# Reshaping a nanobody against a Paenibacillus DUF3888 protein

The target is a DUF3888 domain-containing protein from Paenibacillus.

Target sequence, possibly a single domain: MHCTATLSPKISDAITGYYGEPRLYGLYDAEILNIDRLFEGSFYFRVKVLVKTFVGAHNPPYGNEIITLSVSALGVSVDHFEHRKG

Starting nanobody sequence: QVQLVESGGGLVQAGGSLRLSCAASGNISSNYFYGWYRQTPGSQRELVATIARGSKYGAGNTNYVDSVKGRFTISGDNAKNTVYLQMSSLKPEDTAVYYCNLIQLIVGDLELPDYWGQGTQVTVSS

Structure prediction before any mutation:
Amino acid sequence: MHCTATLSPKISDAITGYYGEPRLYGLYDAEILNIDRLFEGSFYFRVKVLVKTFVGAHNPPYGNEIITLSVSALGVSVDHFEHRKG
Amino acid sequence: QVQLVESGGGLVQAGGSLRLSCAASGNISSNYFYGWYRQTPGSQRELVATIARGSKYGAGNTNYVDSVKGRFTISGDNAKNTVYLQMSSLKPEDTAVYYCNLIQLIVGDLELPDYWGQGTQVTVSS
Repeated sequence: MHCTATLSPKISDAITGYYGEPRLYGLYDAEILNIDRLFEGSFYFRVKVLVKTFVGAHNPPYGNEIITLSVSALGVSVDHFEHRKG
Repeated sequence: QVQLVESGGGLVQAGGSLRLSCAASGNISSNYFYGWYRQTPGSQRELVATIARGSKYGAGNTNYVDSVKGRFTISGDNAKNTVYLQMSSLKPEDTAVYYCNLIQLIVGDLELPDYWGQGTQVTVSS
């Protein structure tokens, strides 16, 4: 038995919200930076993910987007968005 | 999908040792976070130990709750998709059902599945 969450819609929305337009990001470059389970033994945790953004065919300007998400069986929400120039 | 199967539990006298195994079947990503948890009746599950694949932004690989430091060791064998909990100097308060947990990031579509095993009973007699 397992639960899962899909992060990409919320990550894409957060990126669009920061830039005011959609940006591309590397599908295979995403990394977990941290996971904190908020109630032990539950599907409820906070995850910090790094994604790397670009324009066009992997062209600058590049971005390193650190996105903190709360994940539960009820959904995914973005708690914090941090942009760092790539 | 991933399935987790725990083994190695049983009855042991205080001061003794056990090795728990958690065998994972299926596609395991390179972005993973395994944990051992334990639970007694009437209590919430307690984290015991974690092992994560190192990333370039994180150096730590293992972590332990204070009550088991120096007595328990979590380790992994990526070739066998298996994590272990070596328990030594066991105490009656270590008596619990032990659960294996896996959280992984599926790159490409950024899914974050959270898998649990069925649990294995560890009983430490005084």

Every structure and outcome here reflects a computer's prediction of the interface, and none comes from an experiment.

## CDR1, CDR2 and the target strand around I32

Round 1 makes the binder replacements Y32K and A52L (numbered sequentially along the chain). Predicted binding is greatly improved, and this becomes the working design. The starting nanobody cannot be placed reliably on the target, whereas the variant settles with L52, in CDR2, against target I32 and L33. K32, in CDR1, makes no lasting contact. Leucine suits such hydrophobic neighbours, but either replacement could be responsible.

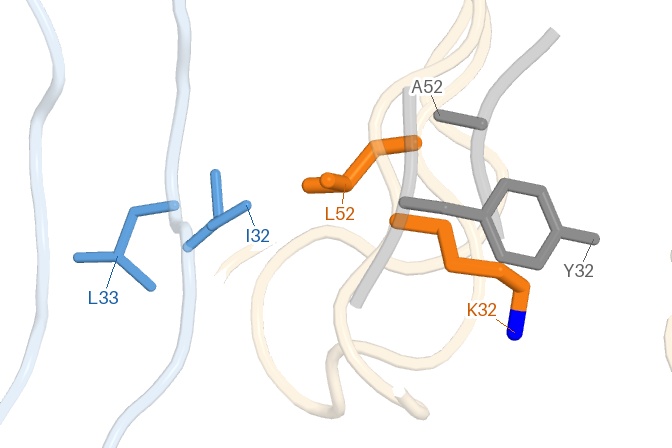
Binder replacements A52L and Y32K, with old side chains in gray, new ones in orange, and target I32 and L33 in blue. Only one of the repeated predictions is pictured each time, with dashes for its possible hydrogen bonds; the text goes by what most predictions agree on, which may be fewer bonds.

Round 2 combines L52G and S55P in CDR2, and the predicted effect is strongly negative. Glycine gives up leucine's packing. Proline rests against target E31 but cannot supply serine's hydrogen bonds to that residue and the target I32 backbone. Binder K56 and Y57 lose contacts too, suggesting a wider disturbance of the loop.

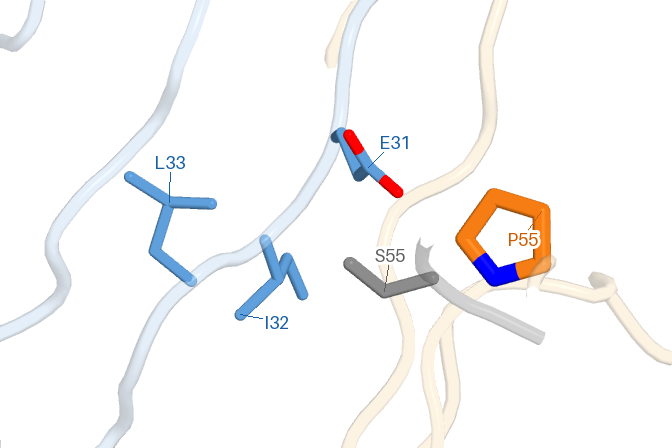
S55P beside target E31, I32 and L33.

Round 3 tries F33Y in CDR1 with L52Y, a pair predicted to be severely damaging. In the working design, binder F33 lies against target I35, and binder L52 against target I32 and L33. With the tyrosines, no reliable complex emerges. Extra bulk or hydroxyl groups may fit poorly on this nonpolar strand.

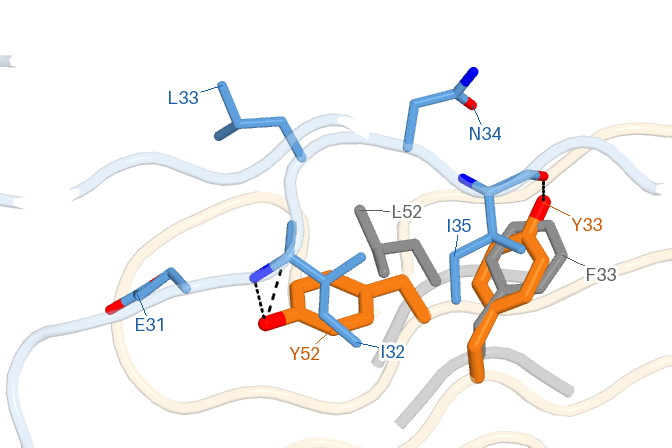
L52Y and F33Y along the target stretch from E31 to I35.

Round 4 pairs L52A with P113E in CDR3. Predicted binding is essentially unchanged, so neither is kept. Alanine loses the packing on target I32 and L33, while glutamate, like proline, only grazes target C3 and T4. Binder L110 and L112 find new contacts that might compensate, but leucine at position 52 is apparently not indispensable.

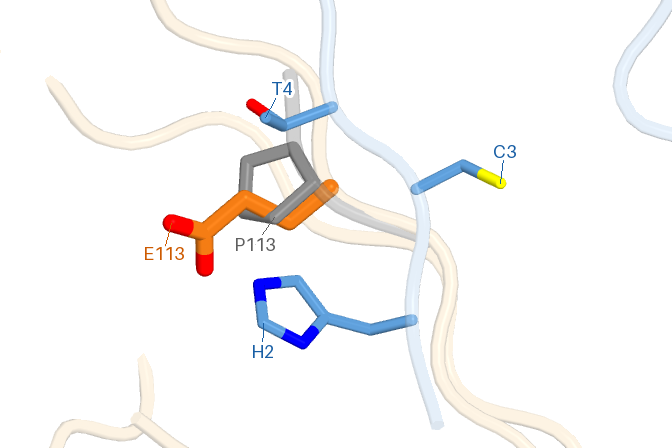
P113E near target H2, C3 and T4.

Round 5 introduces N31Y in CDR1 and I103F in CDR3, and the variant is far inferior by the score. Binder N31 normally hydrogen-bonds to the backbone of target A30 and I32, while binder I103 nestles against target I35 and F45. The variant has no dependable placement. Either aromatic ring could be crowding a site that fits a smaller side chain.

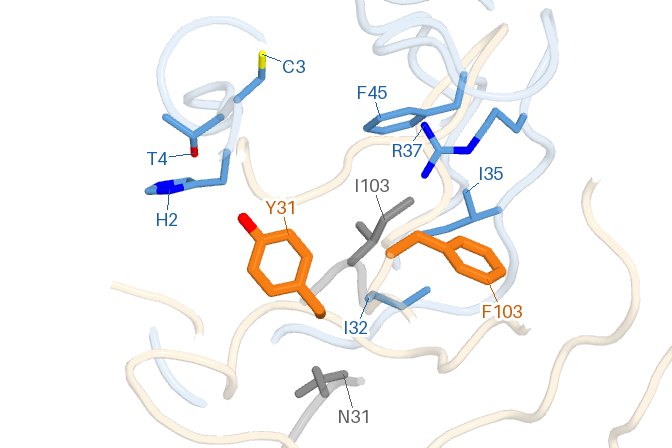
N31Y and I103F overlaid on the earlier design's pose, with target residues including I32, I35, R37 and F45.

## CDR3, the target's N-terminal strand and R37

Round 6 makes one replacement in CDR3, D114N, which is predicted to be highly deleterious. Aspartate forms a salt bridge with target R37, touches target F43 and makes a backbone hydrogen bond with target C3. Asparagine keeps only the backbone bond, and binder G108 also loses its bond to target L27. Because the two side chains have nearly the same shape, the missing negative charge is the likeliest cause.

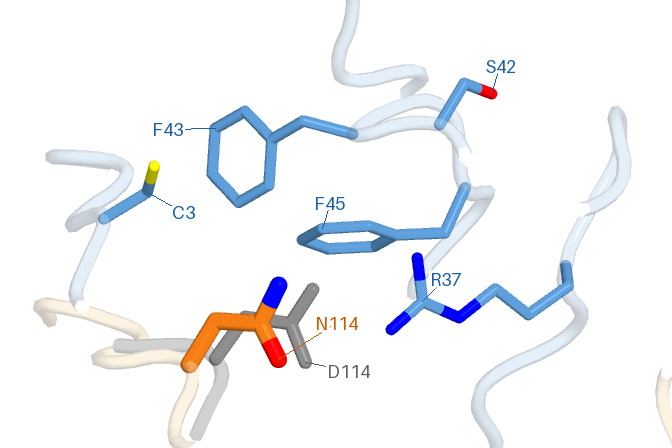
D114N among target C3, R37, S42, F43 and F45.

Round 7 brings E111Y and Y115W into CDR3. Predicted binding is sharply reduced. Beforehand, binder E111 only brushes target T4, A5 and T6, and binder Y115 leans on target H2. Afterwards, the nanobody cannot be positioned with confidence. Larger rings may be hard to accommodate along this strand, although those modest contacts do not explain so large a drop.

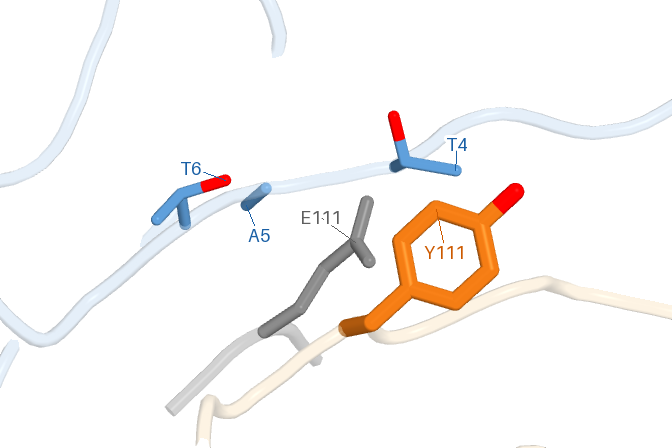
E111Y alongside target T4, A5 and T6.

Round 8 tests D114E. It is predicted to be beneficial and joins the working design. Glutamate retains the salt bridge to target R37, the packing on target F43 and the backbone bond with target C3. Nearby, binder L112 trades target F45 for V71. The longer acid may reach the arginine while letting the loop sit more comfortably. Together with round 6, this points to charge as the key property here.

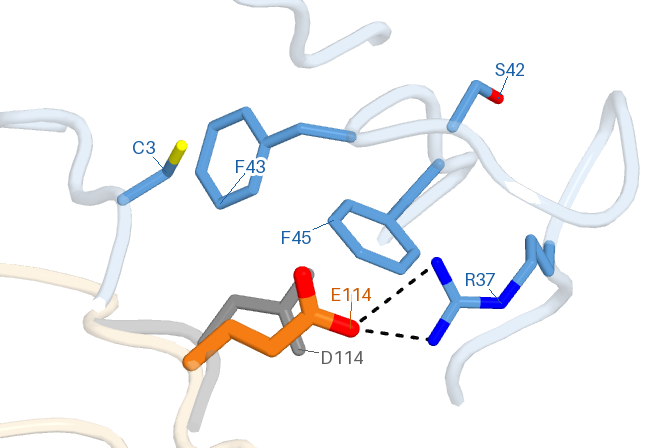
D114E among target C3, R37, S42, F43 and F45.

## The target surface from L7 to L33

Round 9 makes the CDR2 replacement L52V, which is predicted to be tolerated, with no real gain, so leucine stays. The shorter valine only skims target I32 and L33, where leucine packs against both. As in round 4, close packing here seems to matter little when the substitute is a small nonpolar side chain.

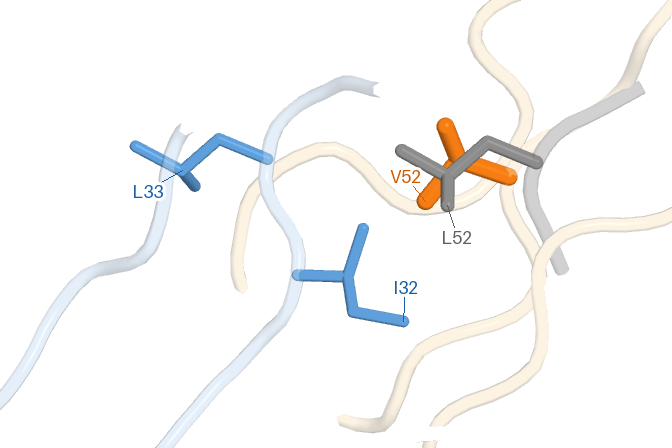
L52V facing target I32 and L33.

Round 10 installs N31Q in CDR1 and L110Q in CDR3. The predicted effect is positive, and both are carried forward. Binder Q31 preserves the hydrogen bonds to the backbone of target A30 and I32, though with less packing. Binder Q110 keeps its backbone bond with target L7 and its contact with target S8, exchanges packing on target Y25 for L7 and I11, and adds a hydrogen bond to the target L27 backbone. Binder E111 also gains a hydrogen bond to target T4. Glutamine's ability to pack with its stem and bond with its tip is a plausible advantage, but neither replacement is tested alone.

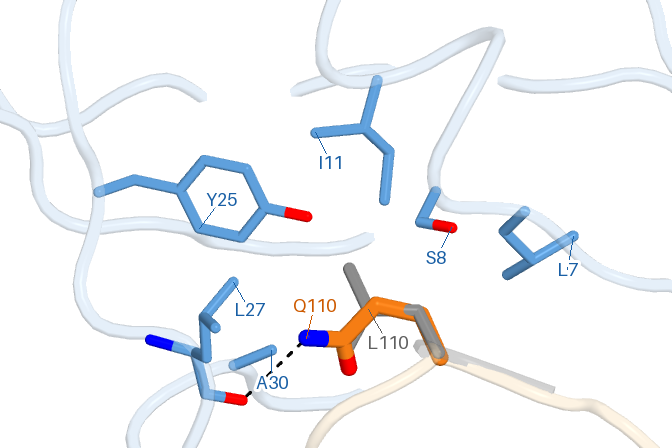
L110Q with target L7, S8, I11, Y25, L27 and A30.

Round 11 changes CDR3 with V107F and Y115R, and the result is much inferior by the score. Phenylalanine leaves valine's partner, target Y28, for a hydrophobic cluster of target L7, I11, A30, I32 and V49. Arginine loses tyrosine's contact with target H2. The nanobody shifts, breaking the hydrogen bonds from binder Q31 to the target backbone and from binder Y37 to target R37. The added packing apparently fails to repay these losses.

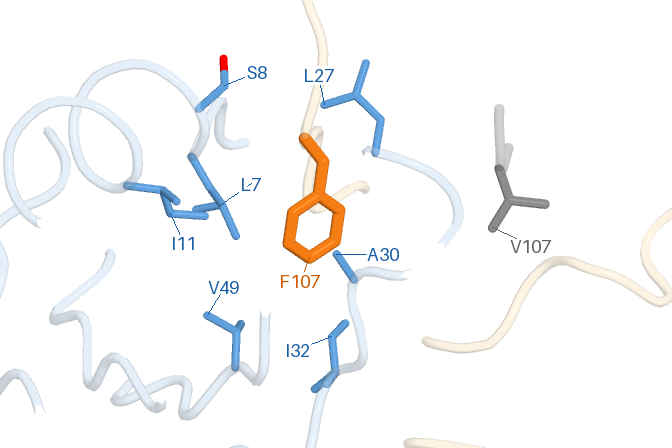
V107F, with the old binder overlaid on the new pose, among target residues including L7, I11, A30, I32 and V49.

## CDR2 and CDR3 along the target's strands

Round 12 couples L52D with P113F. The pair is predicted to be damaging. Aspartate loses leucine's contact with target I32, and neighbouring binder Y57 lets go of target L50. Phenylalanine packs against target H2 and T4, on a strand that proline hardly reaches. A charge beside the hydrophobic target I32 may be the problem, though the ring could contribute as well.

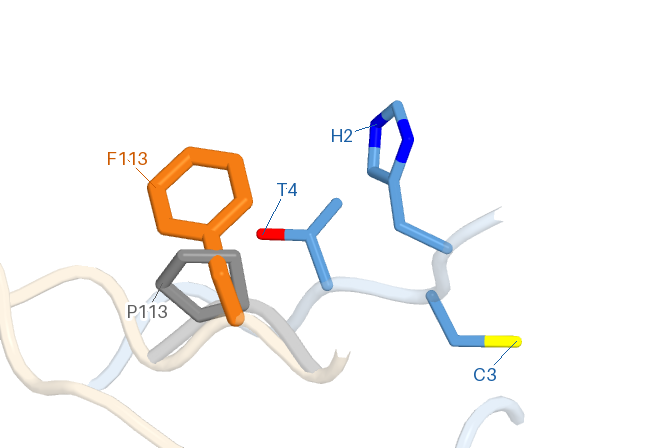
P113F next to target H2, C3 and T4.

Round 13 puts L105W and E111S into CDR3, and predicted binding is reduced. Tryptophan keeps leucine's contacts with target A30 and I32, reaches target L7 and hydrogen-bonds to the target A30 backbone. Serine, however, drops glutamate's hydrogen bond to target T4, and binder G108 and D109 lose their backbone bonds to target L27 and S8. The bulky ring, the shortened side chain or both may be unseating the loop.

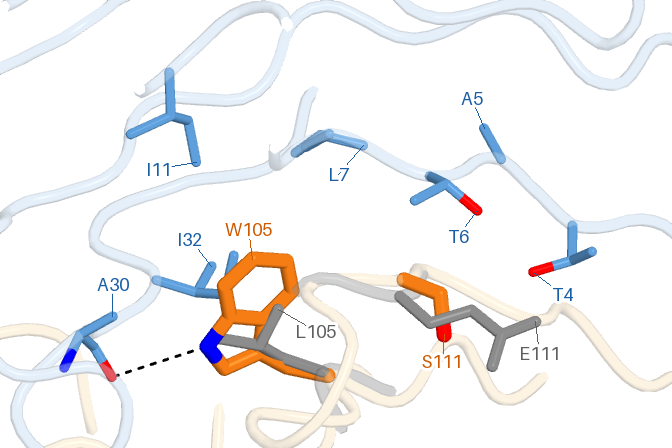
L105W and E111S with target residues including T4, L7, A30 and I32.

Round 14 tries Y115F by itself. It is predicted to be neutral and is not adopted. Both rings lie against target H2, which suggests that the tyrosine hydroxyl adds little at this end of CDR3.

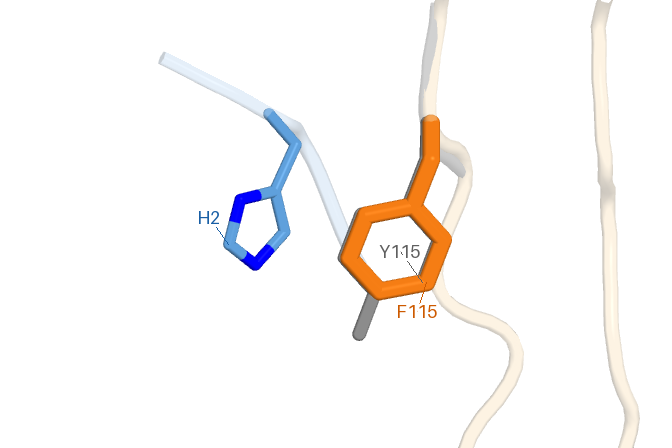
Y115F beside target H2.

Round 15 combines L52S with Y115F, and the predicted effect is heavily negative. Neither new residue holds on to its predecessor's partner, target I32 or H2, and binder S55 loses its hydrogen bond to the target I32 backbone. Since Y115F alone is neutral, suspicion falls on serine or on the combination. Lost packing is an incomplete explanation, because alanine also loses it in round 4. A polar hydroxyl may be less welcome beside this hydrophobic surface.

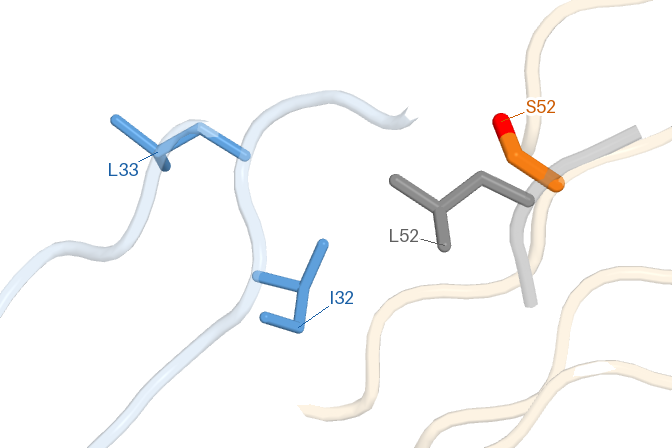
L52S opposite target I32 and L33.

Round 16 makes S55R in CDR2 and P113E in CDR3. The variant is superior by the score and becomes the working design. Arginine gives up serine's bond to the target I32 backbone, and instead forms a salt bridge with target D29 and hydrogen bonds to the backbone of target Y28 and D29. Glutamate packs against target T4, which proline only grazes. The new charge pairing is an appealing explanation, but P113E appears only alongside other replacements, so the credit cannot be divided.

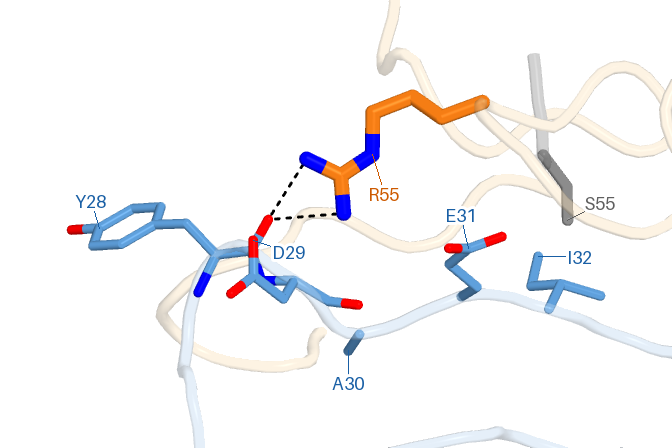
S55R along the target stretch from Y28 to I32, including D29.

## The interface as a whole

The best design overall comes from round 16 and carries N31Q, Y32K, A52L, S55R, L110Q, P113E and D114E. Its predicted binding is far better than that of the starting nanobody, and its interface is modelled with confidence.

Final nanobody sequence: QVQLVESGGGLVQAGGSLRLSCAASGNISSQKFYGWYRQTPGSQRELVATILRGRKYGAGNTNYVDSVKGRFTISGDNAKNTVYLQMSSLKPEDTAVYYCNLIQLIVGDQELEEYWGQGTQVTVSS

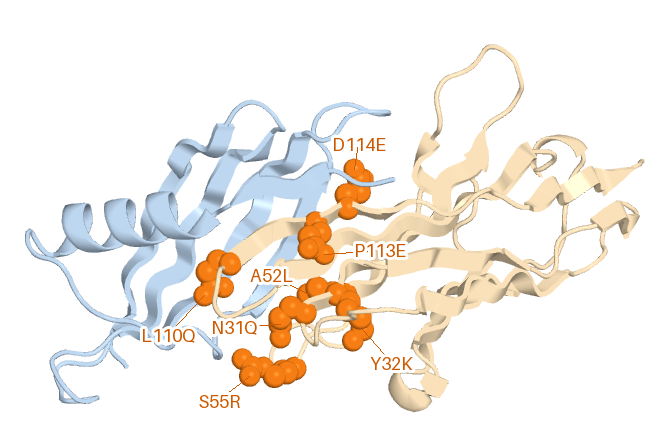
The final complex, with the target in pale blue, the binder in pale orange and side chains that differ from the start as orange spheres.

The predictions favor a binder whose CDR3 runs along the target's N-terminal strand, with binder positions 110, 112 and 114 making backbone hydrogen bonds to target L7, A5 and C3. The clearest side-chain preference is an acid at binder position 114, ideally glutamate, to meet target R37. Next door, either tyrosine or phenylalanine at binder position 115 can cover target H2.

Across the target's I32, L33, I35 and F45, the favored design places hydrophobic side chains at binder positions 33, 52, 103 and 105, with leucine or a smaller aliphatic residue at 52. Around them it uses long polar side chains, each adopted as part of a pair: glutamines at binder positions 31 and 110 to bond with the target backbone, and arginine at 55 to reach target D29.

The predictions argue against removing the charge at binder position 114 and, less certainly because the replacements come in pairs, against glycine or polar residues at 52, proline at 55 and arginine at 115. They also counsel caution with bulk: every variant that introduces a larger aromatic side chain fares worse, even when the ring makes new contacts of its own.